User: The target is muconolactone delta-isomerase from Bacteroidota.

Target sequence: MKIKHLQFSILFVILLFSNTIFSQSNSNKMEQSGTPKAENRIQAILTLDMENIPSNFQEIIKHEQEVVAKWKAEGILESLFLRQTKNGAVLIFKGVDEEKVKELMVTLPLYKLKKSVEYFSLIKQF

Starting nanobody, numbered sequentially along the chain: QVQLQESGGGLVQAGGSLRLSCAASGNVSSINIIGWYRQAPGKEREFVAAIIGGVMKAYADSVKGRFTISRDNAKNTVYLQMNSLKPEDTAVYYCASNNGEYWGQGTQVTVSS

Here is the predicted structure of the unmutated complex.
């Protein structure tokens, strides 16, 4: 018959920990699994310097096509556009976060010719 | 499944010009890169120029400013305009698609001094 004392103590402790847990929970939500929401996209805008083409350009382009085909097959590259007004491409990634996209972009063979790359986190509306 | 045919080669004096053509036929919708390569006697085949997606152009340093690559999408034909030709440009010129998946037979270019 001491149930009321135990229940009061548990409730008081829960309220104190709730404020602490909420503060830590907000901080820890930033570290949750890196699986992005289905509508999230990462856009990479690549600008290339095509003025000084290396002698192995044929091998670079062959390898580039293999990497892009792999990303398509894995379902992480949704779209690739060639830019009409500048040398380069726009890549739209799905199912990977920005940190992962930066790692992937460095593995592109044409990244050796990078002049700049810009990353944008997007939410697809339709 | 893709056939490539070069034309426009020949003999020209140094300082002259030639225009090479690369006509593509067959499953041409699968081609997104067309390039020109050359092989001189006793040398390795080397890159000359490429056009990617019809818009992005690349040139070897040795031909930059003298050669121009262009594409006629309606005819599925890529051109290499070669100006200010030098004896060292003498080679068999090949067109290739998708970085060597398909090759033409080659056309001889000879530049006399």
């Amino acid at each position: 018959m001491k149930i009321k004392h135990l229940q009061f103590s548990i409730l008081f402790v829960i309220l104190l920990f709730s404020n602490t847990i909420f503060s830590q929970s907000n901080s820890n939500k930033m570290e949750q699994s890196g699986t992005p929401k289905a509508e999230n996209r990462i856009q990479a805008i690549l600008t290339l310097d095509m003025e000084n083409i290396p002698s192995n350009f044929q091998e670079i382009i062959k390898h580039e096509q293999e990497v892009v085909a792999k990303w398509k097959a894995e379902g992480i590259l949704e779209s690739l556009f060639l830019r009409q007004t500048k040398n380069g491409a726009v890549l739209i990634f799905k199912g990977v976060d920005e940190e992962k996209v930066k790692e992937l972009m460095v593995t592109l063979p044409l990244y050796k010719l990078k002049k700049s790359v810009e990353y944008f986190s997007l939410i697809k509306q339709f | 499944q893709v056939q490539l045919q070069e034309s426009g080669g020949g003999l020209v004096q140094a300082g002259g010009s030639l225009r090479l053509s690369c006509a593509a036929s067959g499953n041409v919708s699968s081609i997104n890169i067309i390039g020109w390569y050359r092989q001189a006697p006793g040398k390795e085949r080397e890159f000359v120029a490429a056009i990617i997606g019809g818009v992005m152009k690349a040139y070897a340093d040795s031909v930059k400013g003298r050669f121009t690559i262009s594409r006629d999408n309606a005819k599925n034909t890529v051109y290499l305009q070669m100006n200010s030709l030098k004896p060292e440009d003498t080679a068999v010129y090949y067109c290739a698609s998708n970085n060597g998946e398909y090759w033409g037979q080659g056309t001889q270019v000879t530049v006399s001094s």

Model: Every structure and binding effect discussed here is computed rather than measured.

User: The first trial changes the binder's Ala58 to Ser in CDR2, where alanine touches the target's Ile53 and Phe57. What happens?

Model: The substitution is predicted to impair binding, and the variant has no reliable placement on the target. A hydroxyl probably suits these two hydrophobic neighbours poorly.

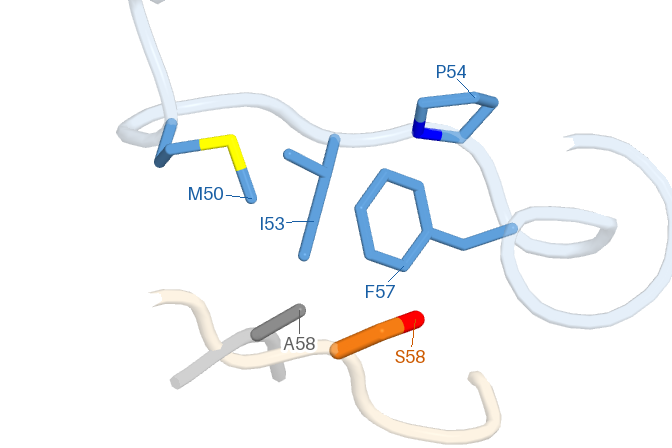
Ala58 to Ser near the target's Met50, Ile53, Pro54 and Phe57, with the old side chain gray, the new one orange and target residues blue. Each close-up shows one of several predicted models, with close polar atoms joined by dashes; the text counts only contacts that most of the models share.

User: What about Asn32 to Arg in CDR1? The asparagine hydrogen-bonds to the target's Gln65.

Model: Predicted binding is essentially unchanged. Arginine finds no lasting contact, which suggests the original hydrogen bond contributes little here. The starting design remains the parent sequence, on which each trial builds.

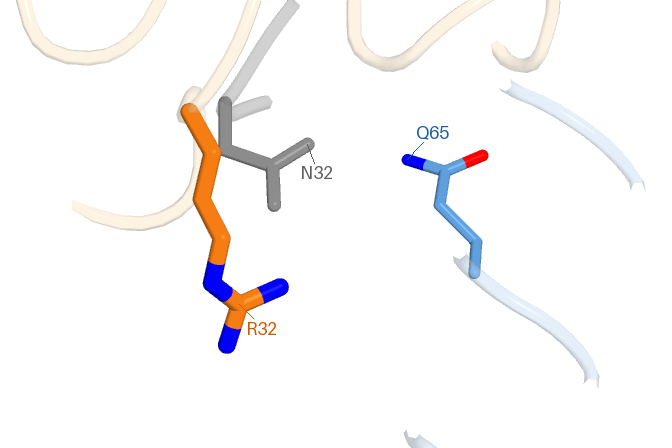
Asn32 to Arg beside the target's Gln65.

User: And Ala58 to Val, back beside the target's Ile53 and Phe57?

Model: This is expected to hurt, and the binding mode becomes uncertain. Valine is hydrophobic, so polarity cannot explain both results here. Serine and valine are both larger than alanine, and space may be tight.

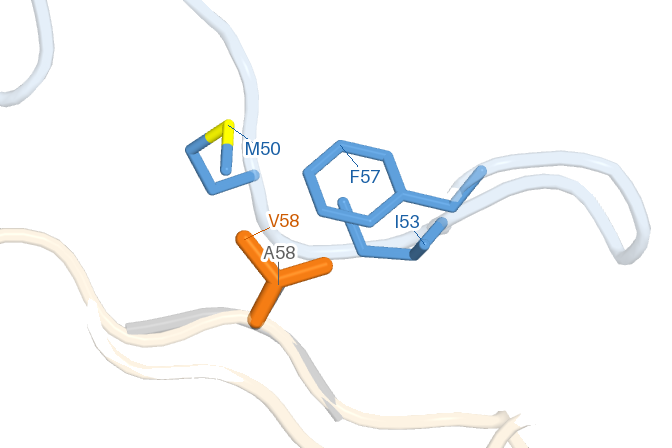
Ala58 to Val, overlaid on the parent pose, near the target's Met50, Ile53 and Phe57.

User: Ile52 in CDR2 rests against the target's Phe57. How does Ile52 to Val fare?

Model: The variant is predicted to bind more weakly, with no dependable pose. Removing one methyl group may loosen the fit against the aromatic ring.

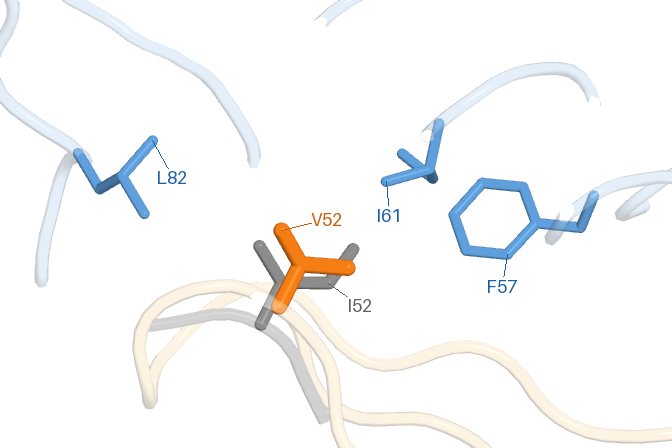
Ile52 to Val near the target's Phe57, Ile61 and Leu82.

User: Next is Met56 to Thr, also in CDR2. Methionine touches the target's Leu48, Met50 and Asn87.

Model: Predicted binding is reduced, and no clear pose emerges. Short, polar threonine probably cannot span this largely hydrophobic patch as flexible methionine does.

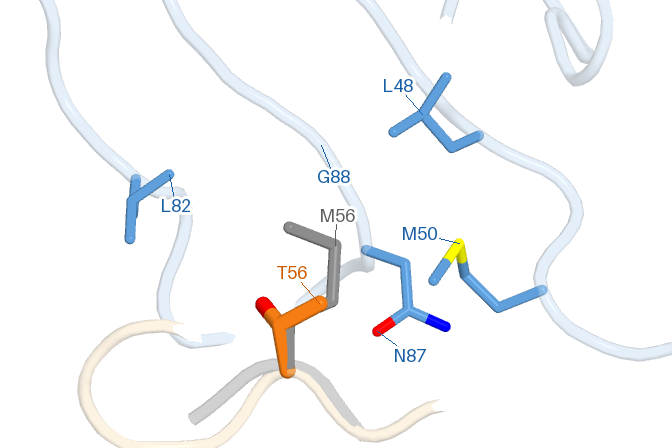
Met56 to Thr, overlaid on the parent pose, near the target's Leu48, Met50 and Asn87.

User: What does Gly53 to Trp do? This CDR2 glycine only grazes the target's Leu82.

Model: It is predicted to improve binding. Tryptophan lies against the target's Ile61, Glu64, Gln65, Leu82 and Leu110, and its broad ring likely buries surface that glycine leaves uncovered.

The pose also shifts. The binder's Ile33 and Asn99 now touch the target's Gln58, and the backbone of its Lys57 hydrogen-bonds to the target's Asn87. Meanwhile, the binder's Tyr37, Phe47 and Met56 part from the target's Gln58, Phe57 and Met50, respectively. Trp53 joins the parent sequence.

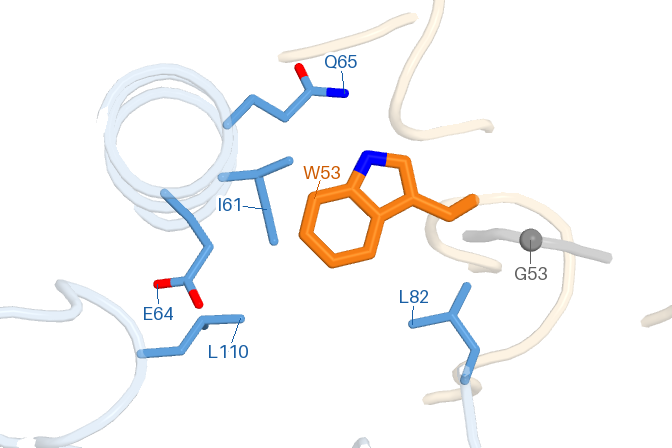
Gly53 to Trp among the target's Ile61, Glu64, Gln65, Leu82 and Leu110.

User: In CDR3, the backbone of Asn98 hydrogen-bonds to the target's Gln58. What about Asn98 to Thr?

Model: Binding is predicted to weaken. Threonine touches that glutamine, but the hydrogen bond is gone. Its branched side chain may alter the local backbone geometry.

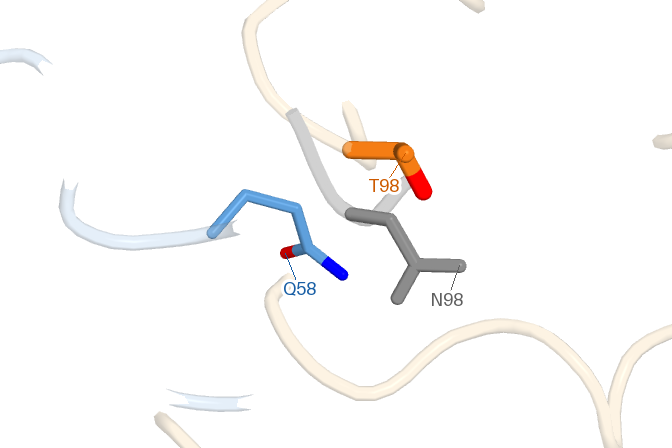
Asn98 to Thr beside the target's Gln58.

User: Asn32 to Arg comes up again, now with Trp53 present. The asparagine still hydrogen-bonds to the target's Gln65.

Model: This time the nanobody is predicted to bind more tightly. Arginine lies along the target's helical Ile61, Lys62 and Gln65. The binder's Trp53 gains a hydrogen bond to that Gln65, and its Asn98 leans on the target's Gln58.

Only Trp53 distinguishes this from the earlier arginine trial, so the shifted pose probably gives the long side chain a surface to rest on. Arg32 is carried forward.

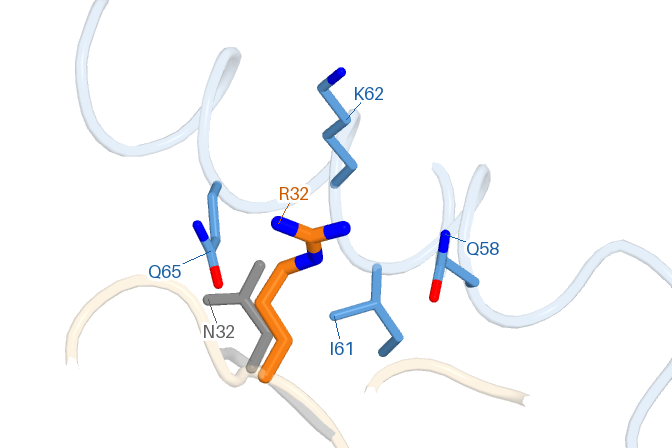
Asn32 to Arg near the target's Gln58, Ile61, Lys62 and Gln65.

User: With arginine touching the target's Ile61, Lys62 and Gln65, what follows from Arg32 to Pro?

Model: Predicted binding is sharply reduced. Proline keeps two of those contacts but misses Lys62, and the binder's Trp53 loses its hydrogen bond, although its Ala58 gains contact with the target's Met50. Proline likely lacks the reach and may also constrain the loop.

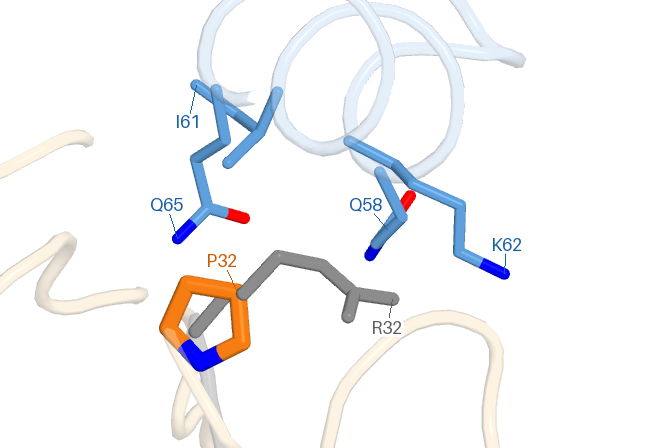
Arg32 to Pro near the target's Gln58, Ile61, Lys62 and Gln65.

User: The binder's Asn98 now sits against the target's Gln58. How about Asn98 to Ala?

Model: That is expected to hurt badly, and the complex has no trustworthy arrangement. The amide may support the contact or the shape of CDR3 in a way a methyl group cannot.

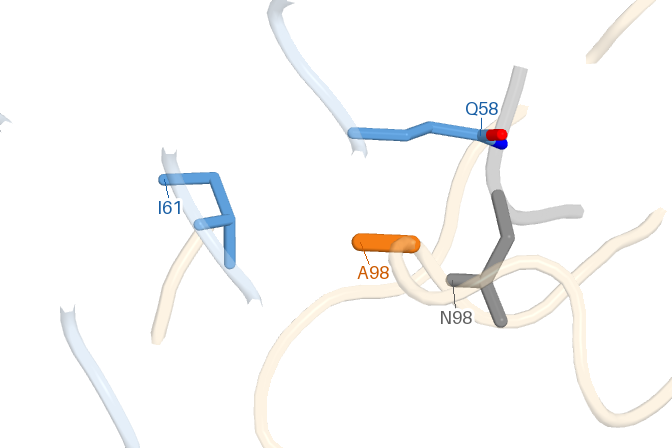
Asn98 to Ala near the target's Gln58 and Ile61.

User: And Asn98 to Tyr, at the same contact with the target's Gln58?

Model: Tyrosine is predicted to impair binding severely, again leaving the pose unresolved. Since both smaller and larger residues fare poorly, the position seems to need a particular shape.

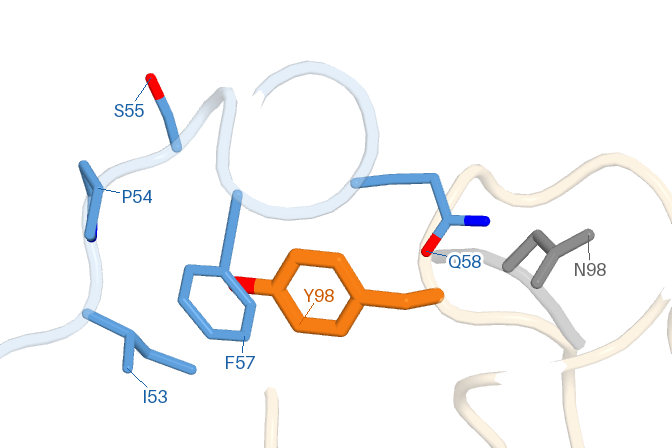
Asn98 to Tyr near the target's Pro54, Ser55, Phe57 and Gln58.

User: The binder's Ile52 now touches both Phe57 and Ile61 of the target. What does Ile52 to Phe give?

Model: The variant is predicted to bind far more weakly and cannot be placed with confidence. Phenylalanine keeps the hydrophobic character, but its ring may crowd the site.

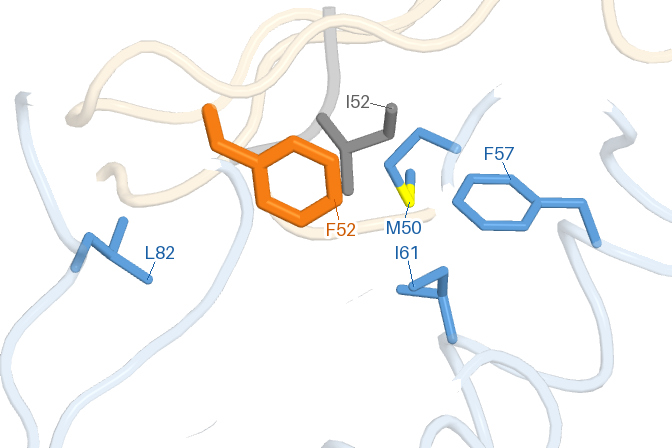
Ile52 to Phe near the target's Met50, Phe57, Ile61 and Leu82.

User: Next is Arg32 to Val, replacing the side chain that spans the target's Ile61, Lys62 and Gln65.

Model: Predicted binding falls steeply. Valine reaches only Gln65, while the binder's Trp53 loses its hydrogen bond and its Asn98 leaves the target's Gln58. A like-charge approach between the binder's Asp61 and the target's Glu51 also disappears, but that relief apparently cannot offset the shorter reach.

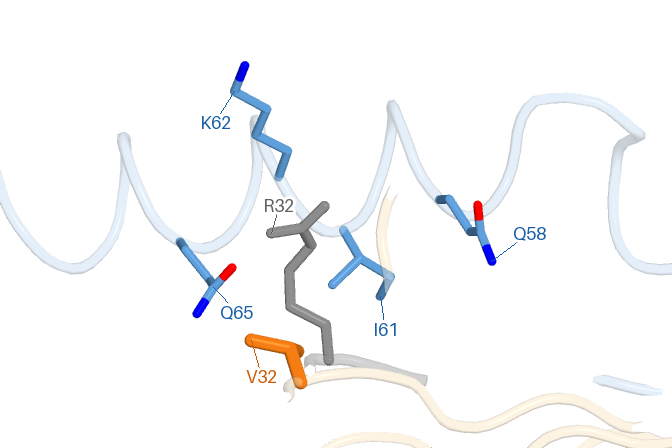
Arg32 to Val near the target's Gln58, Ile61, Lys62 and Gln65.

User: What about Ile52 to Leu, against the target's Phe57 and Ile61?

Model: It is expected to hurt greatly, with no settled pose. Leucine is the same size as isoleucine but branches elsewhere. Taken with valine and phenylalanine, this suggests that exact shape matters as well as hydrophobicity.

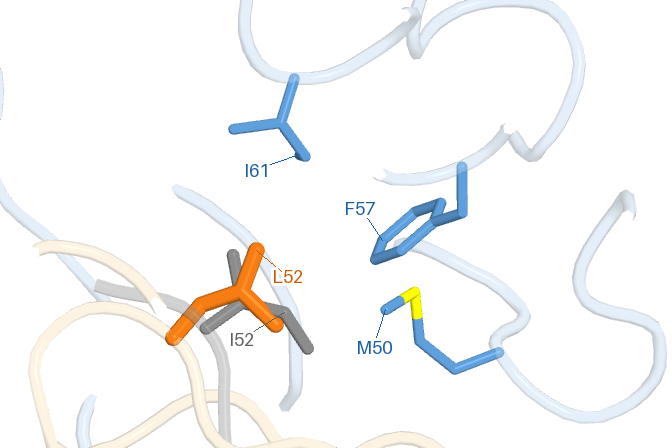
Ile52 to Leu near the target's Met50, Phe57 and Ile61.

User: Arg32 to Glu reverses the charge beside the target's Ile61, Lys62 and Gln65. What is the result?

Model: Predicted binding is greatly reduced. Glutamate touches and hydrogen-bonds to Gln65 but forms no salt bridge with Lys62. The binder's Lys64 gains a hydrogen bond to the target's Glu51 backbone, while its Trp53 hydrogen bond and Asn98 contact vanish. As with proline and valine, less of the helix is covered, which may matter more than charge.

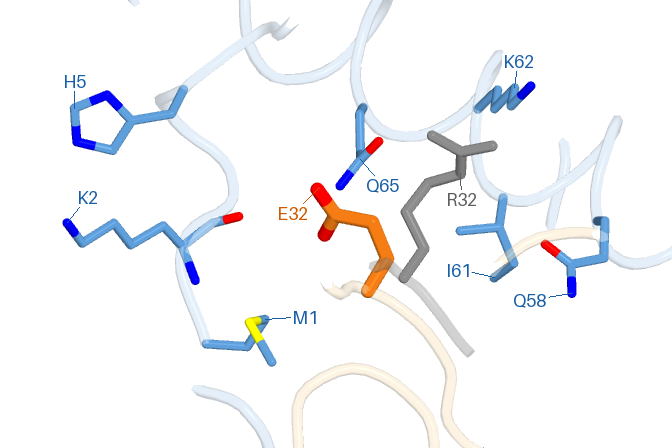
Arg32 to Glu near the target's Gln58, Ile61, Lys62 and Gln65.

User: Asn98 to Gln lengthens the side chain touching the target's Gln58 by one carbon. How does it do?

Model: The nanobody is predicted to bind much more weakly. That contact survives, but the pose moves, and the binder's Arg32 leaves the target's Lys62 while gaining a hydrogen bond to Gln65. These changes do not readily explain so large a drop, though asparagine's precise geometry again seems important.

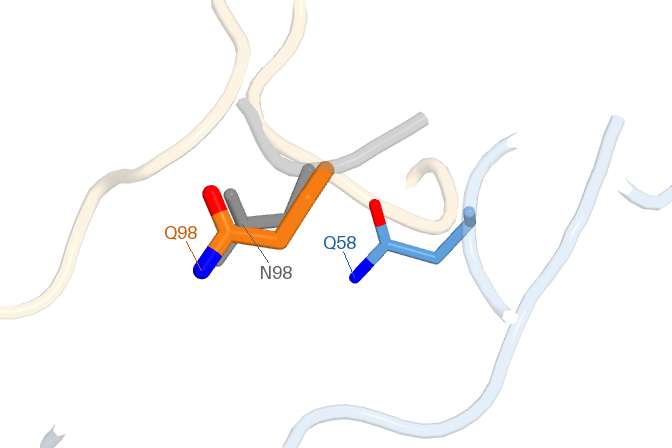
Asn98 to Gln beside the target's Gln58, with the parent binder overlaid on the new pose.

User: Its CDR3 neighbour Asn99 also touches the target's Gln58. What about Asn99 to Gln?

Model: Predicted binding is improved. Glutamine hydrogen-bonds to the target's backbone at Pro54, Phe57 and Gln58 and nestles against the latter two. The binder's Ile52 also gains contact with the target's Met50. The extra carbon probably brings the amide within reach of the backbone where a loop leads into the helix. Gln99 enters the parent sequence.

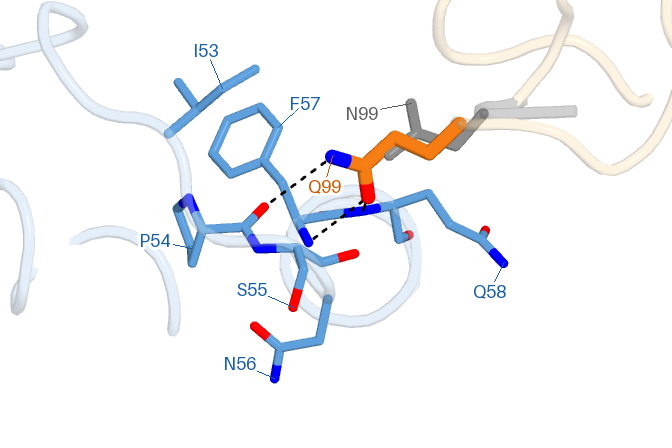
Asn99 to Gln near the target's Pro54, Phe57 and Gln58.

User: In CDR2, Lys57 hydrogen-bonds through its backbone to the target's Asn87. What does Lys57 to Leu do?

Model: It is predicted to impair binding heavily, and the pose becomes unreliable. The contacts do not explain this, since leucine offers the same backbone groups.

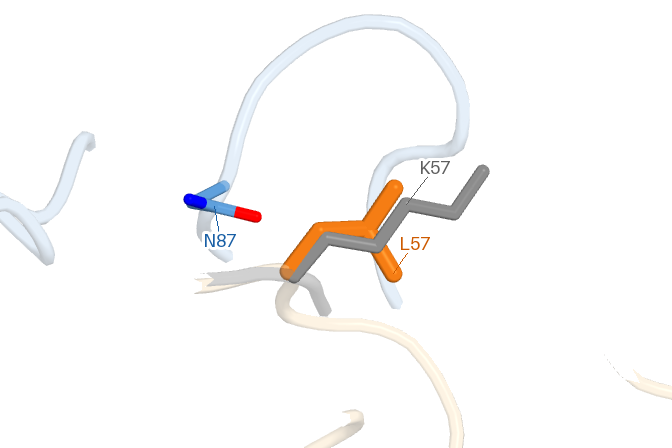
Lys57 to Leu, overlaid on the parent pose, beside the target's Asn87.

User: And Ile33 to Arg in CDR1? Isoleucine touches the target's Phe57, Gln58 and Ile61.

Model: A large loss of binding is predicted, with no convincing pose. A long, charged side chain probably fits poorly against this mostly hydrophobic face of the helix.

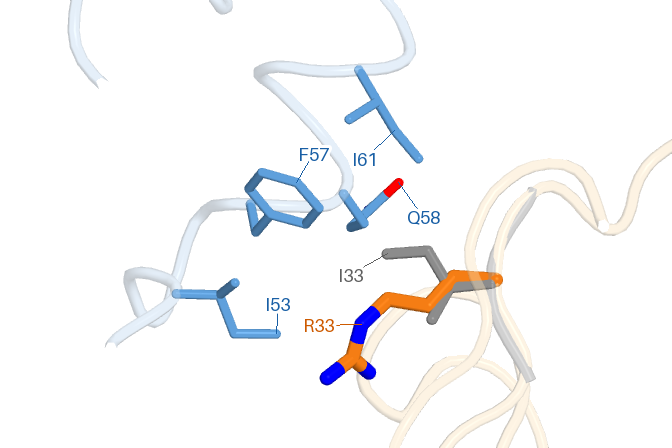
Ile33 to Arg, overlaid on the parent pose, near the target's Phe57, Gln58 and Ile61.

User: Which design is best overall?

Model: The one combining Gly53 to Trp, Asn32 to Arg and Asn99 to Gln. It is predicted to bind far more tightly than the starting nanobody, and its modelled interface is confident.

Its sequence is: QVQLQESGGGLVQAGGSLRLSCAASGNVSSIRIIGWYRQAPGKEREFVAAIIWGVMKAYADSVKGRFTISRDNAKNTVYLQMNSLKPEDTAVYYCASNQGEYWGQGTQVTVSS

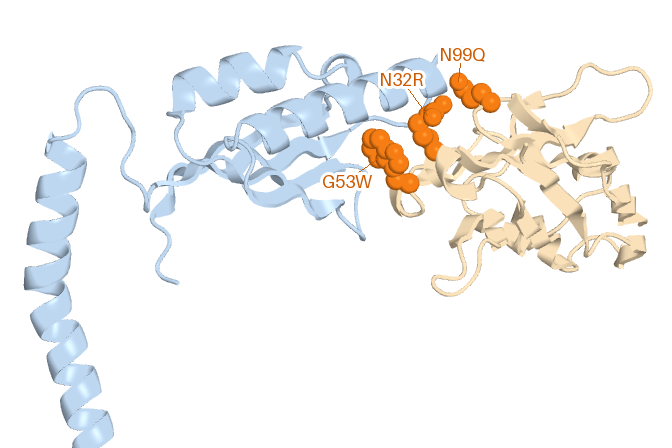
The whole final complex, with the target pale blue, the binder pale orange and the side chains that differ from the start as orange spheres.

User: What does this target want from a binder?

Model: The predictions favor covering the target's helix from Phe57 to Gln65. A broad aromatic side chain, the binder's Trp53, bridges that helix to the target's Leu82 and Leu110. With it present, the long Arg32 lies along the helix and, in the final design, hydrogen-bonds to the target's Gln58. The binder's Gln99 supplies an amide long enough to reach the target's backbone.

Around these, the predictions favor keeping the binder's Ile33 and Ile52 against the target's Phe57 and Ile61, its flexible Met56 against Leu48, and its small Ala58 against Ile53. Polar contacts complete the interface: the binder's Asn98 touches the target's Gln58, its Glu101 hydrogen-bonds to the same residue, and its Lys64 forms a salt bridge with Glu51, though those last two are not varied.

On the binder, the predictions argue against shortening Arg32, putting arginine at 33, reshaping Ile52, putting threonine at 56 or leucine at 57, enlarging Ala58, and replacing Asn98, even with the closely related glutamine.